# Stepwise changes to a minibinder for an MmcQ/YjbR family protein

The target is an MmcQ/YjbR family DNA-binding protein from Nocardia testacea.

Target sequence: MTATGDDVRAYALALPATTEQFAWGMPTFRVDSRLFLTLPEDETSMAVRCPIVDRDELVQAEPGKFWIAGHEANNAWVRVRLAALDDLDEMRDIVLDSWRLAAPESLAAGVTRVS

Starting binder sequence: DLSAAEFAEVFFAAFLLIEDIYDLIREIEKEEEEEEEDEEEEEELLEMAEEYLEEAREYLRKLRGSGSSPFTREQLEEMAAELDELEEKIRARQ

Modelled complex:
């Protein structure tokens, strides 16, 4: 039940108006041209949008799942360790939340979790 | 000099800052296209974009100060060109 990069990619691409582009040496995922997800290097983690206040709370509550990489303290993004997630539904919730932050509000308002 | 792990982290941080600056500029452009502009909000967005730009340039300087592969060097020049373009967009609105 461990989420993989392939699981993340499949779910992200099923979200409305989402495209994958290879940029800066890694897969990137965008909606309305706005980045909301990356799969760095070996795809054991992902980076997703997360407001800094919420990100800091997630890292404090679940440091095994979430972290702030090196010089990313001022970025409204969080790193997610895929193998640490409880199941695919947790992975999907995290990806969907990031997509909603990037998507036009009218598009985001009409989307519920797709299982 | 940066270790390989630090290089990757600094590079990725700079990449995310660049993407965030693009998002801020897009938001500013939407405000400029609206019939009622909020100049105070636009100024706040510009200040944030400038802060991210300065931070991204600091990261780029750290990356350039380290030994690197030819592939990484090409990415750094691309990053530098992107930051120059973003700086022009910001300054055009000041």
């Amino acid at each position: 039940m461990t989420a993989t990069g392939d699981d993340v990619r499949a779910y992200a691409l099923a979200l409305p108006a989402t495209t994958e582009q290879f940029a800066w040496g890694m897969p990137t995922f965008r909606v309305d041209s706005r980045l909301f997800l990356t799969l760095p290097e070996d795809e054991t983690s992902m980076a997703v949008r997360c407001p800094i206040v919420d990100r800091d709370e997630l890292v404090q509550a679940e440091p095994g799942k979430f972290w702030i990489a090196g010089h990313e303290a001022n970025n409204a993004w969080v790193r997610v360790r895929l193998a640490a997630l409880d199941d695919l539904d947790e992975m999907r919730d995290i990806v969907l939340d990031s997509w909603r932050l990037a998507a036009p509000e009218s598009l985001a308002a009409g989307v519920t979790r797709v299982s | 000099d940066l270790s390989a792990a630090e290089f990757a982290e600094v590079f990725f941080a700079a990449f995310l800052l660049i993407e965030d600056i693009y998002d801020l500029i897009r938001e500013i452009e939407k405000e400029e296209e609206e019939e009622e502009e909020d100049e105070e909000e636009e100024e706040e967005l510009l200040e944030m974009a400038e802060e991210y730009l300065e931070e991204a340039r600091e990261y780029l300087r750290k990356l350039r100060g380290s030994g690197s592969s030819p592939f990484t060097r090409e990415q750094l020049e691309e990053m530098a060109a992107e930051l120059d373009e973003l700086e022009e967009k910001i300054r055009a609105r000041q």

All structures and effects on binding described here are computational predictions, not measurements.

## Helix 1 and the target surface beneath it

The first step is A13E, in binder helix 1, and predicted binding strength is lower than for the starting design. A13 rests against target H71. Glutamate instead meets target A69 and forms a salt bridge with target R79, while binder V10 also loses H71. The new charge pair apparently does not make up for disturbing the close fit against this loop.

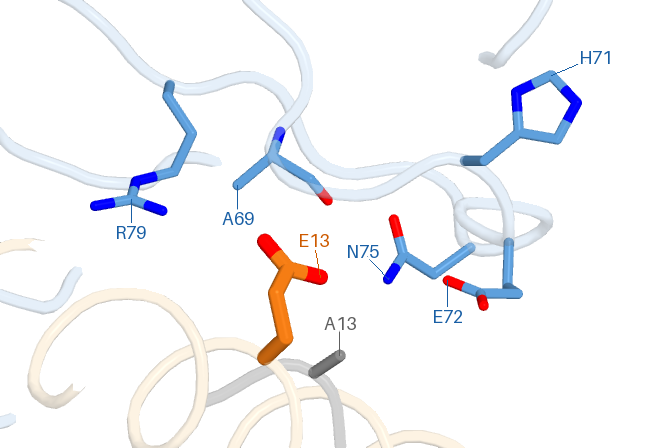
A13E near target A69, H71 and R79, with the old side chain in gray, the new one in orange and target residues in blue. Dashes in these pictures mark polar contacts in a single prediction; some don't hold up in repeat predictions, and the text doesn't count them.

For V10T/F11L/Q75D, the predicted outcome against the starting design is a wash. In helix 1, threonine gives up valine's contact with target H71, while leucine keeps phenylalanine's contact with target W24. Binder position 75, in helix 3, only grazes the target either way. Small opposing effects could be hidden here, and the swaps are not kept.

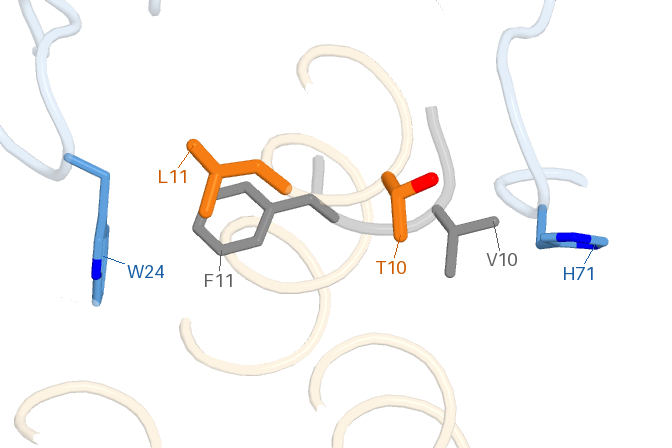
F11L and V10T with target W24 and H71.

With F15I introduced, modelled affinity falls. Binder F15 spreads from helix 1 across target W24, M26, L35 and T38, whereas isoleucine reaches only W24. This largely nonpolar patch seems to need the reach and flat face of a phenyl ring.

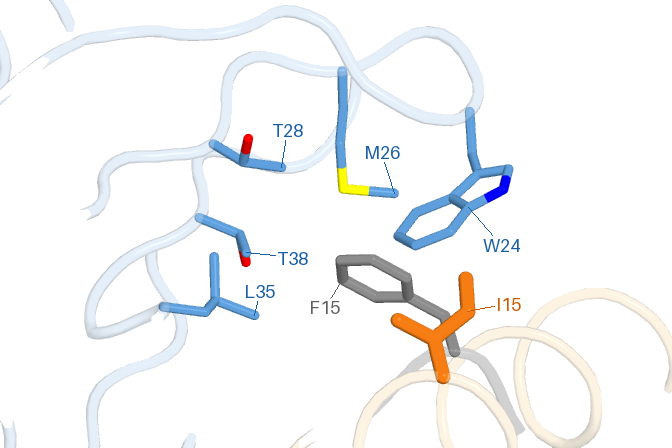
F15I beside target W24, M26, L35 and T38.

As a result of F11Y/E19L, predicted affinity decreases. Beforehand, binder F11 touches target W24, and binder E19 pairs with target R30 while leaning on L35. The variant cannot be placed reliably on the target, so its contacts offer no explanation and neither swap can be singled out.

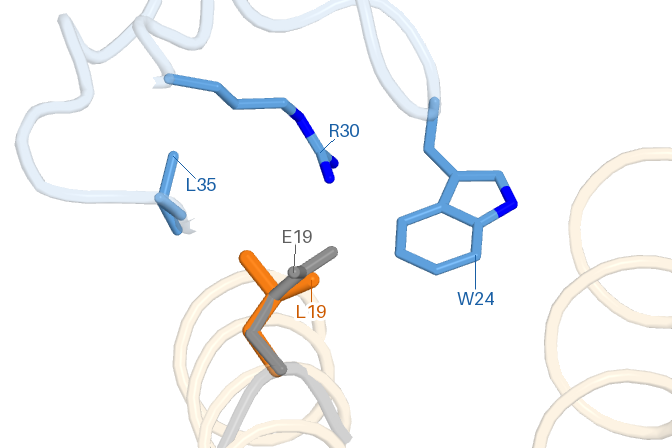
E19L with target W24, R30 and L35.

The computed binding verdict on D20N is steady. This helix 1 residue trades a hydrogen bond to target W77 for one to target N75, plausibly an even exchange. The starting design remains the best design so far.

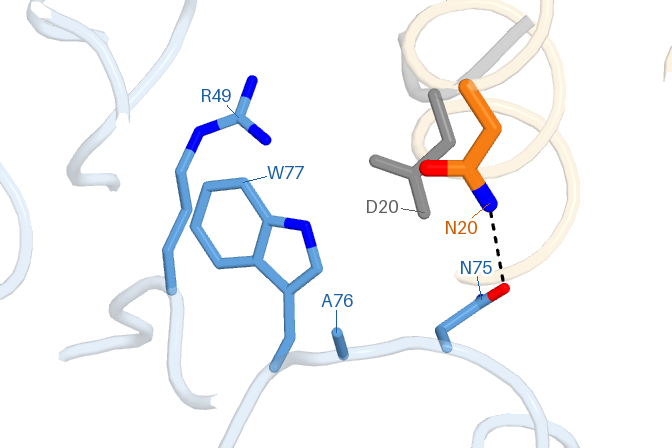
D20N near target N75 and W77.

Once L17N is introduced, the predicted interaction strengthens. Leucine at this helix 1 position only brushes target N75, while asparagine hydrogen-bonds to it. Matching an amide with an amide likely suits this polar loop, and seems to outweigh the loss of binder F15's contact with target T38 and binder E82's with target W24. L17N is carried forward.

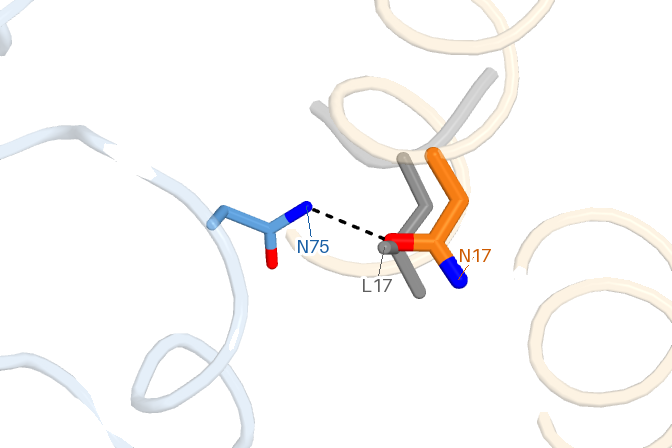
L17N beside target N75.

## The target loops around H71, W24 and R34

Predicted binding strength for E9I/A13L is lower than for the best design so far. Binder position 9 only skims the target loop around G70 with either side chain. L13 leaves target H71 for A69, as glutamate did, and binder F12 and L16 both lose target E72. Crowding at position 13 is a plausible cause, though E9I may contribute.

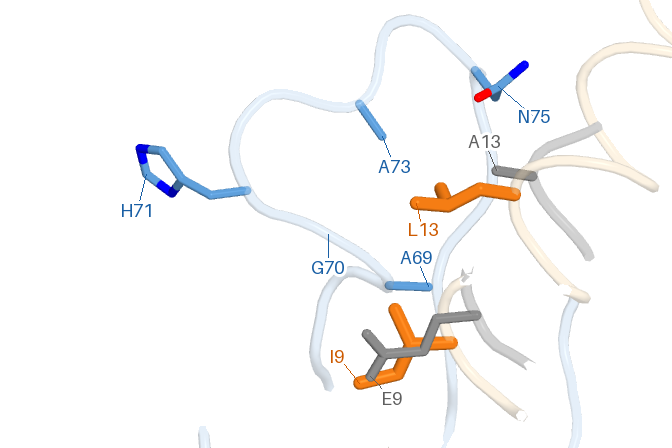
A13L and E9I near target A69, G70 and H71.

The predicted outcome for F11L, now on its own, is a gain over the best design so far. Leucine holds target W24 as phenylalanine did, and binder F71 now reaches that tryptophan too. The smaller side chain may let the binder close around the indole ring. F11L is kept; its earlier neutral showing came with other swaps and without N17.

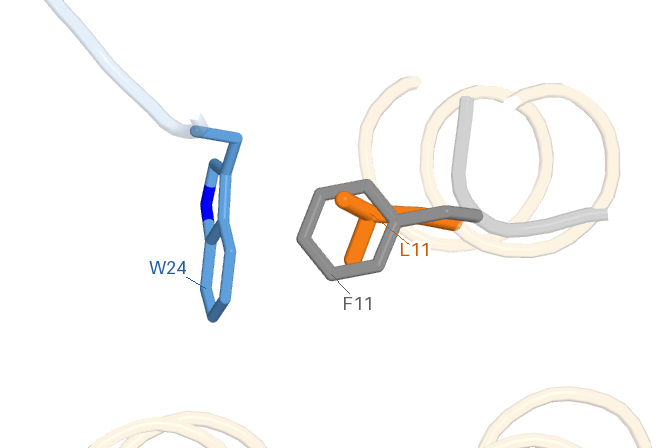
F11L against target W24.

With V10R introduced, modelled affinity falls sharply. Valine by now makes only glancing contact with target H71. Arginine presses against it, and the binder shifts on the target. Binder D20 gains bonds to target R49 and W77, but binder F12, F15 and L16 lose target E72, T28 and N75, respectively. The long, charged side chain probably pushes helix 1 out of its preferred seat.

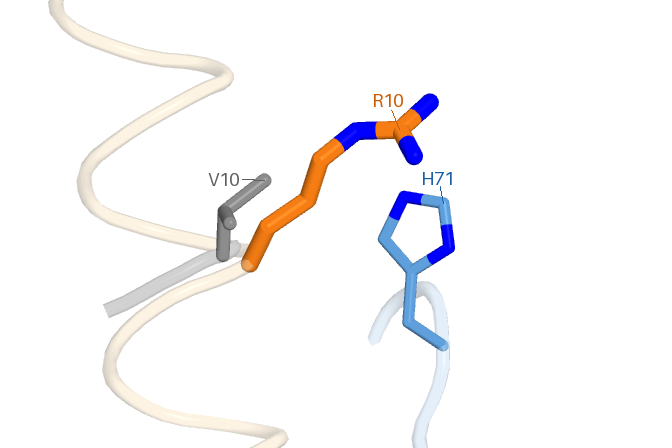
V10R beside target H71.

As a result of R26Y/F71H, predicted affinity decreases. Binder R26, in helix 1, lies along target R34 despite their like charges, and tyrosine removes that repulsion but also most of the contact. Histidine at binder position 71 lets go of target W24. Either loss of packing could be responsible.

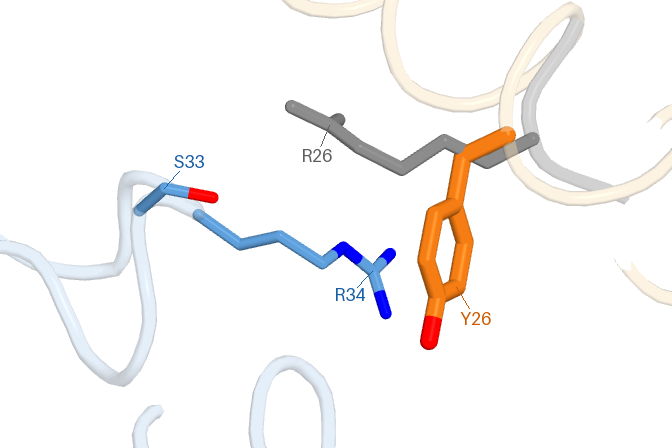
R26Y near target S33 and R34.

## The pocket by target T38 and the neighbouring surface

The computed binding verdict on F12H/E78D is improved. Binder F12 sits among target M26, T38, A47, E72 and R79, a partly polar pocket. Histidine keeps a ring against M26, touches P40, and hydrogen-bonds to T38, E72 and R79, which a phenyl ring cannot do. Binder position 78, in helix 3, has no lasting target contact before or after. The histidine is thus the likelier source of the gain, though it is not tested alone. Both swaps are carried forward.

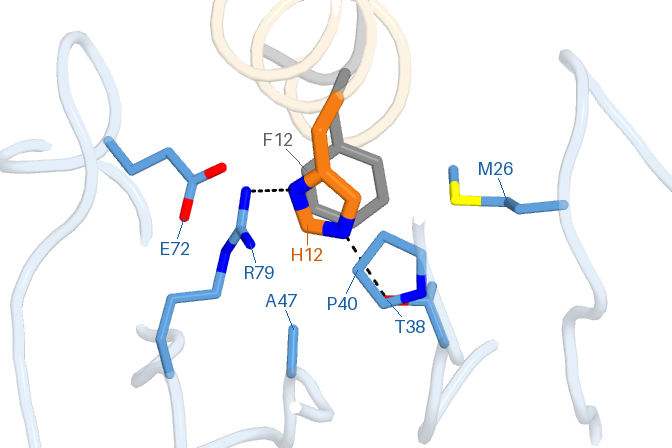
F12H among target M26, T38, P40, E72 and R79.

Once L11I/F15Y/L16V is introduced, the predicted interaction weakens. Binder I11 still meets target W24, and V16 keeps leucine's partners, target E72, N75 and W77. Y15, however, retains only W24 from a patch that also included target A23, M26, T28, L35 and T38, and binder H12 loses its hydrogen bond to target R79. The added hydroxyl may fit poorly, but the three swaps cannot be separated.

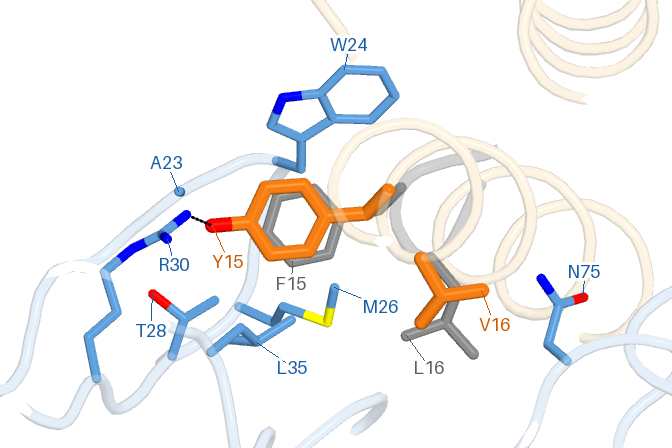
F15Y and L16V with target W24, M26, L35 and N75.

Predicted binding strength for Y52F is level with the best design so far. In binder helix 2, tyrosine hydrogen-bonds to the backbone of target N74, and phenylalanine simply rests against that residue. The hydroxyl appears dispensable, but with no gain Y52 stays.

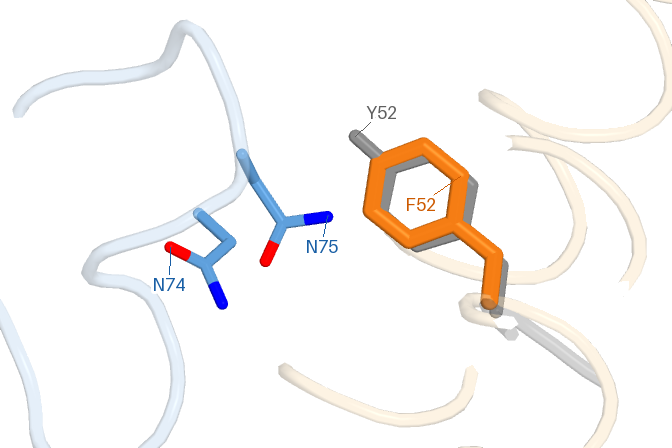
Y52F near target N74 and N75.

For A8Y/H12K/D23S, the predicted outcome is a large loss. Tyrosine gives up binder A8's contact with target E41. Lysine keeps target M26 but drops histidine's hydrogen bonds and brings a positive charge close to target R79. Serine replaces binder D23's salt bridges to target R34 and R49 with a hydrogen bond to R49. Each change could hurt, with the charge conflict in the pocket a strong suspect.

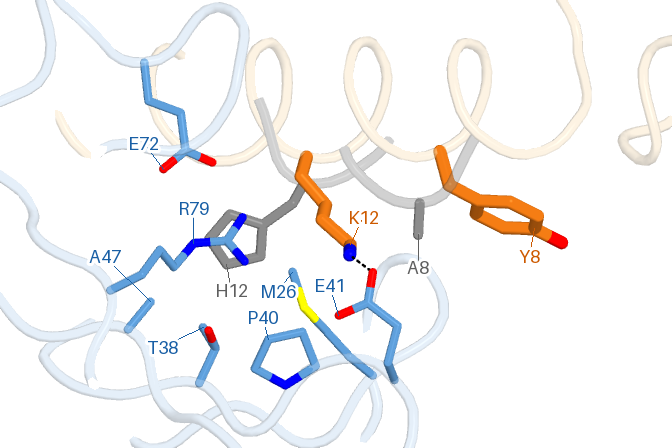
H12K and A8Y near target M26, E41, E72 and R79.

## The rim by target G70 and N74

With E9Q/V10A introduced, modelled affinity holds steady. Both binder positions make only light contact with the target loop around G70 and H71, before and after. Binder Y59 loses its hydrogen bond to the H71 backbone at no evident net cost. This edge seems to tolerate modest changes, and the swaps are not kept.

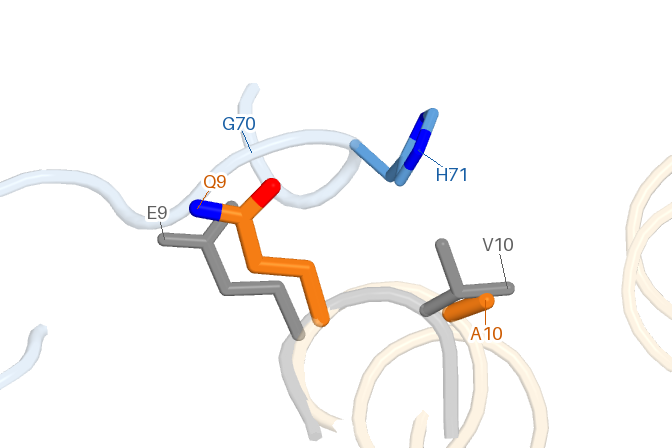
E9Q and V10A beside target G70 and H71.

As a result of E55S, predicted affinity holds. The helix 2 glutamate only grazes target N74, and serine makes no consistent contact, so there is probably little to lose. E55 stays.

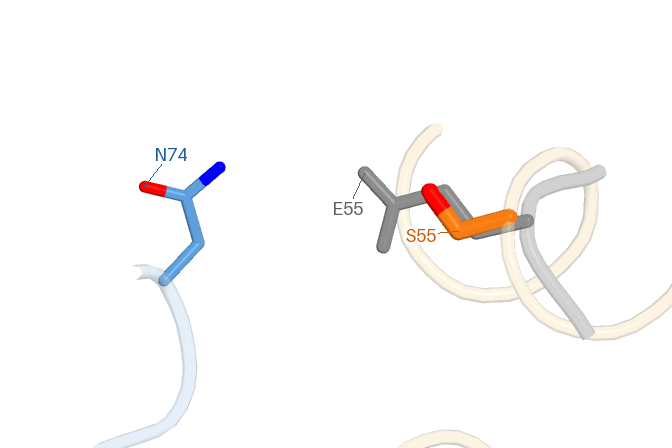
E55S near target N74.

## Around target W24 and R30

The computed binding verdict on A13Y/I18F/M79A is much worsened. Binder positions 18 and 79 both stay in touch with target W24. Y13 moves from target H71 to A69, and binder H12 and L16 lose their links to target E72, despite a new salt bridge from binder E9 to target R79. Every larger residue tried at 13 has made this move, which suggests that space there is tight, although the other swaps may add to the damage.

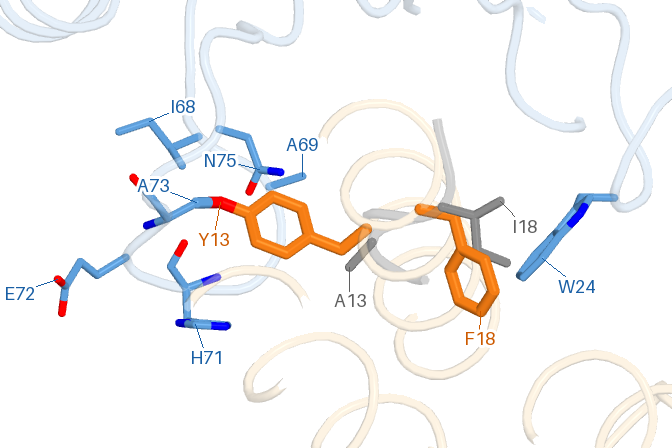
A13Y and I18F with target W24, A69, H71 and E72.

Once L11Y/F15H/I18N is introduced, the predicted interaction weakens greatly. Binder Y11 still touches target W24. H15 contacts and hydrogen-bonds to W24 but abandons the rest of phenylalanine's patch, and N18 loses isoleucine's hold on the tryptophan. Making all three positions more polar likely strips away the nonpolar cover this region needs.

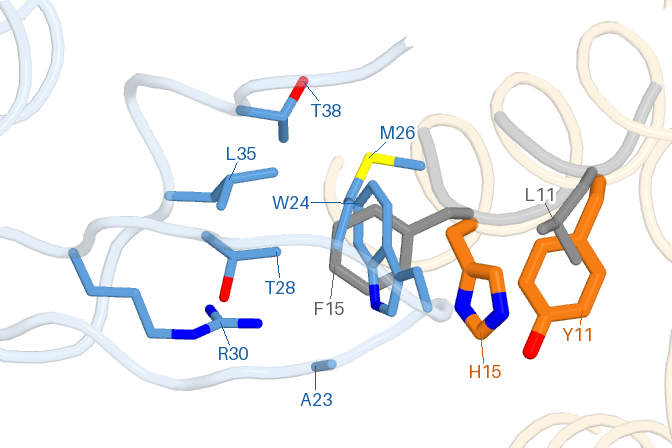
F15H and L11Y near target W24, M26, L35 and T38.

Predicted binding strength for E19F/E42I/Q75Y is higher than for the best design so far. Binder F19 gives up the salt bridge to target R30 but lies against both R30 and L35; an aromatic face can suit both arginine and leucine. In helix 3, Y75 reaches target W24 and hydrogen-bonds to the backbone of G25, where glutamine had no stable contact. Binder position 42, in helix 2, stays out of the interface, while binder R26 gains a salt bridge to target D32. The two new rings are the likely contributors, in unknown shares, and all three swaps are kept.

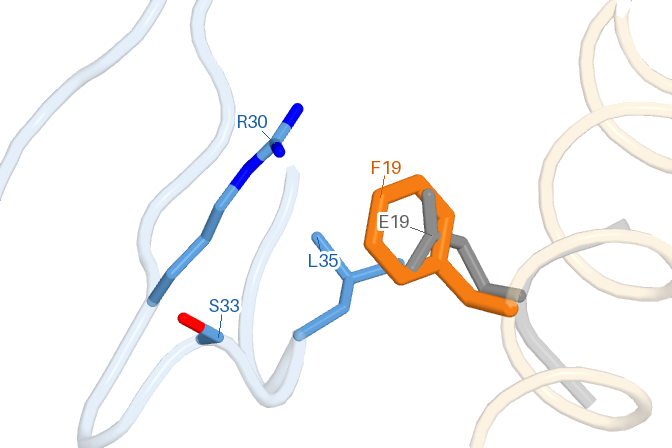
E19F beside target R30, S33 and L35.

## The assembled interface

This last variant is the overall best, carrying F11L/F12H/L17N/E19F/E42I/Q75Y/E78D. It is predicted to bind far better than the starting design, with a confidently modelled interface.

Final binder sequence: DLSAAEFAEVLHAAFLNIFDIYDLIREIEKEEEEEEEDEEEIEELLEMAEEYLEEAREYLRKLRGSGSSPFTREYLEDMAAELDELEEKIRARQ

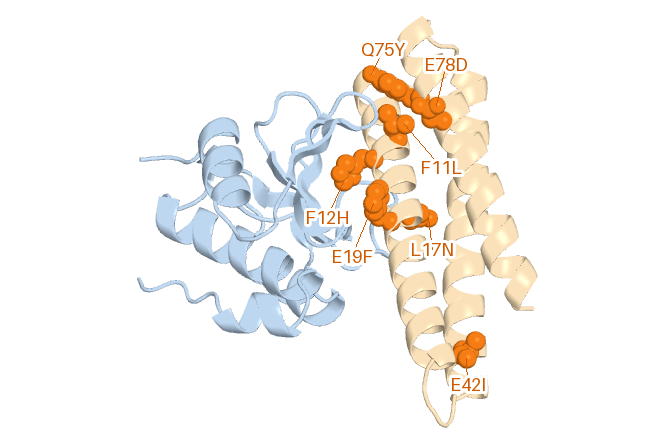
The whole final complex, with the target in pale blue, the binder in pale orange and side chains that differ from the start as orange spheres.

## What this target wants from a binder

The predictions favor an interface carried by binder helix 1, with nonpolar cover around target W24. Phenylalanine at 15 spans the patch from W24 to L35 and T38, whereas isoleucine, tyrosine and histidine all retreat to W24. Leucine at 11 improves on phenylalanine, and I18, M79 and Y75 complete the packing around the tryptophan.

Where the target is polar, the predictions favor matching hydrogen bonds: histidine at 12 for target T38, E72 and R79, and asparagine at 17 for target N75. Binder L16 lies against target E72, N75 and W77, and D23 supplies a negative charge for target R49. Phenylalanine at 19 appears to suit target R30 and L35, although the evidence for H12, F19 and Y75 comes from combined swaps.

Near target H71, the predictions favor alanine at 13 and a small residue at 10. They argue against bulk at either position, a positive charge at 12 and a more polar surface facing target W24. Conservative changes at 9, 20, 52 and 55 make little predicted difference.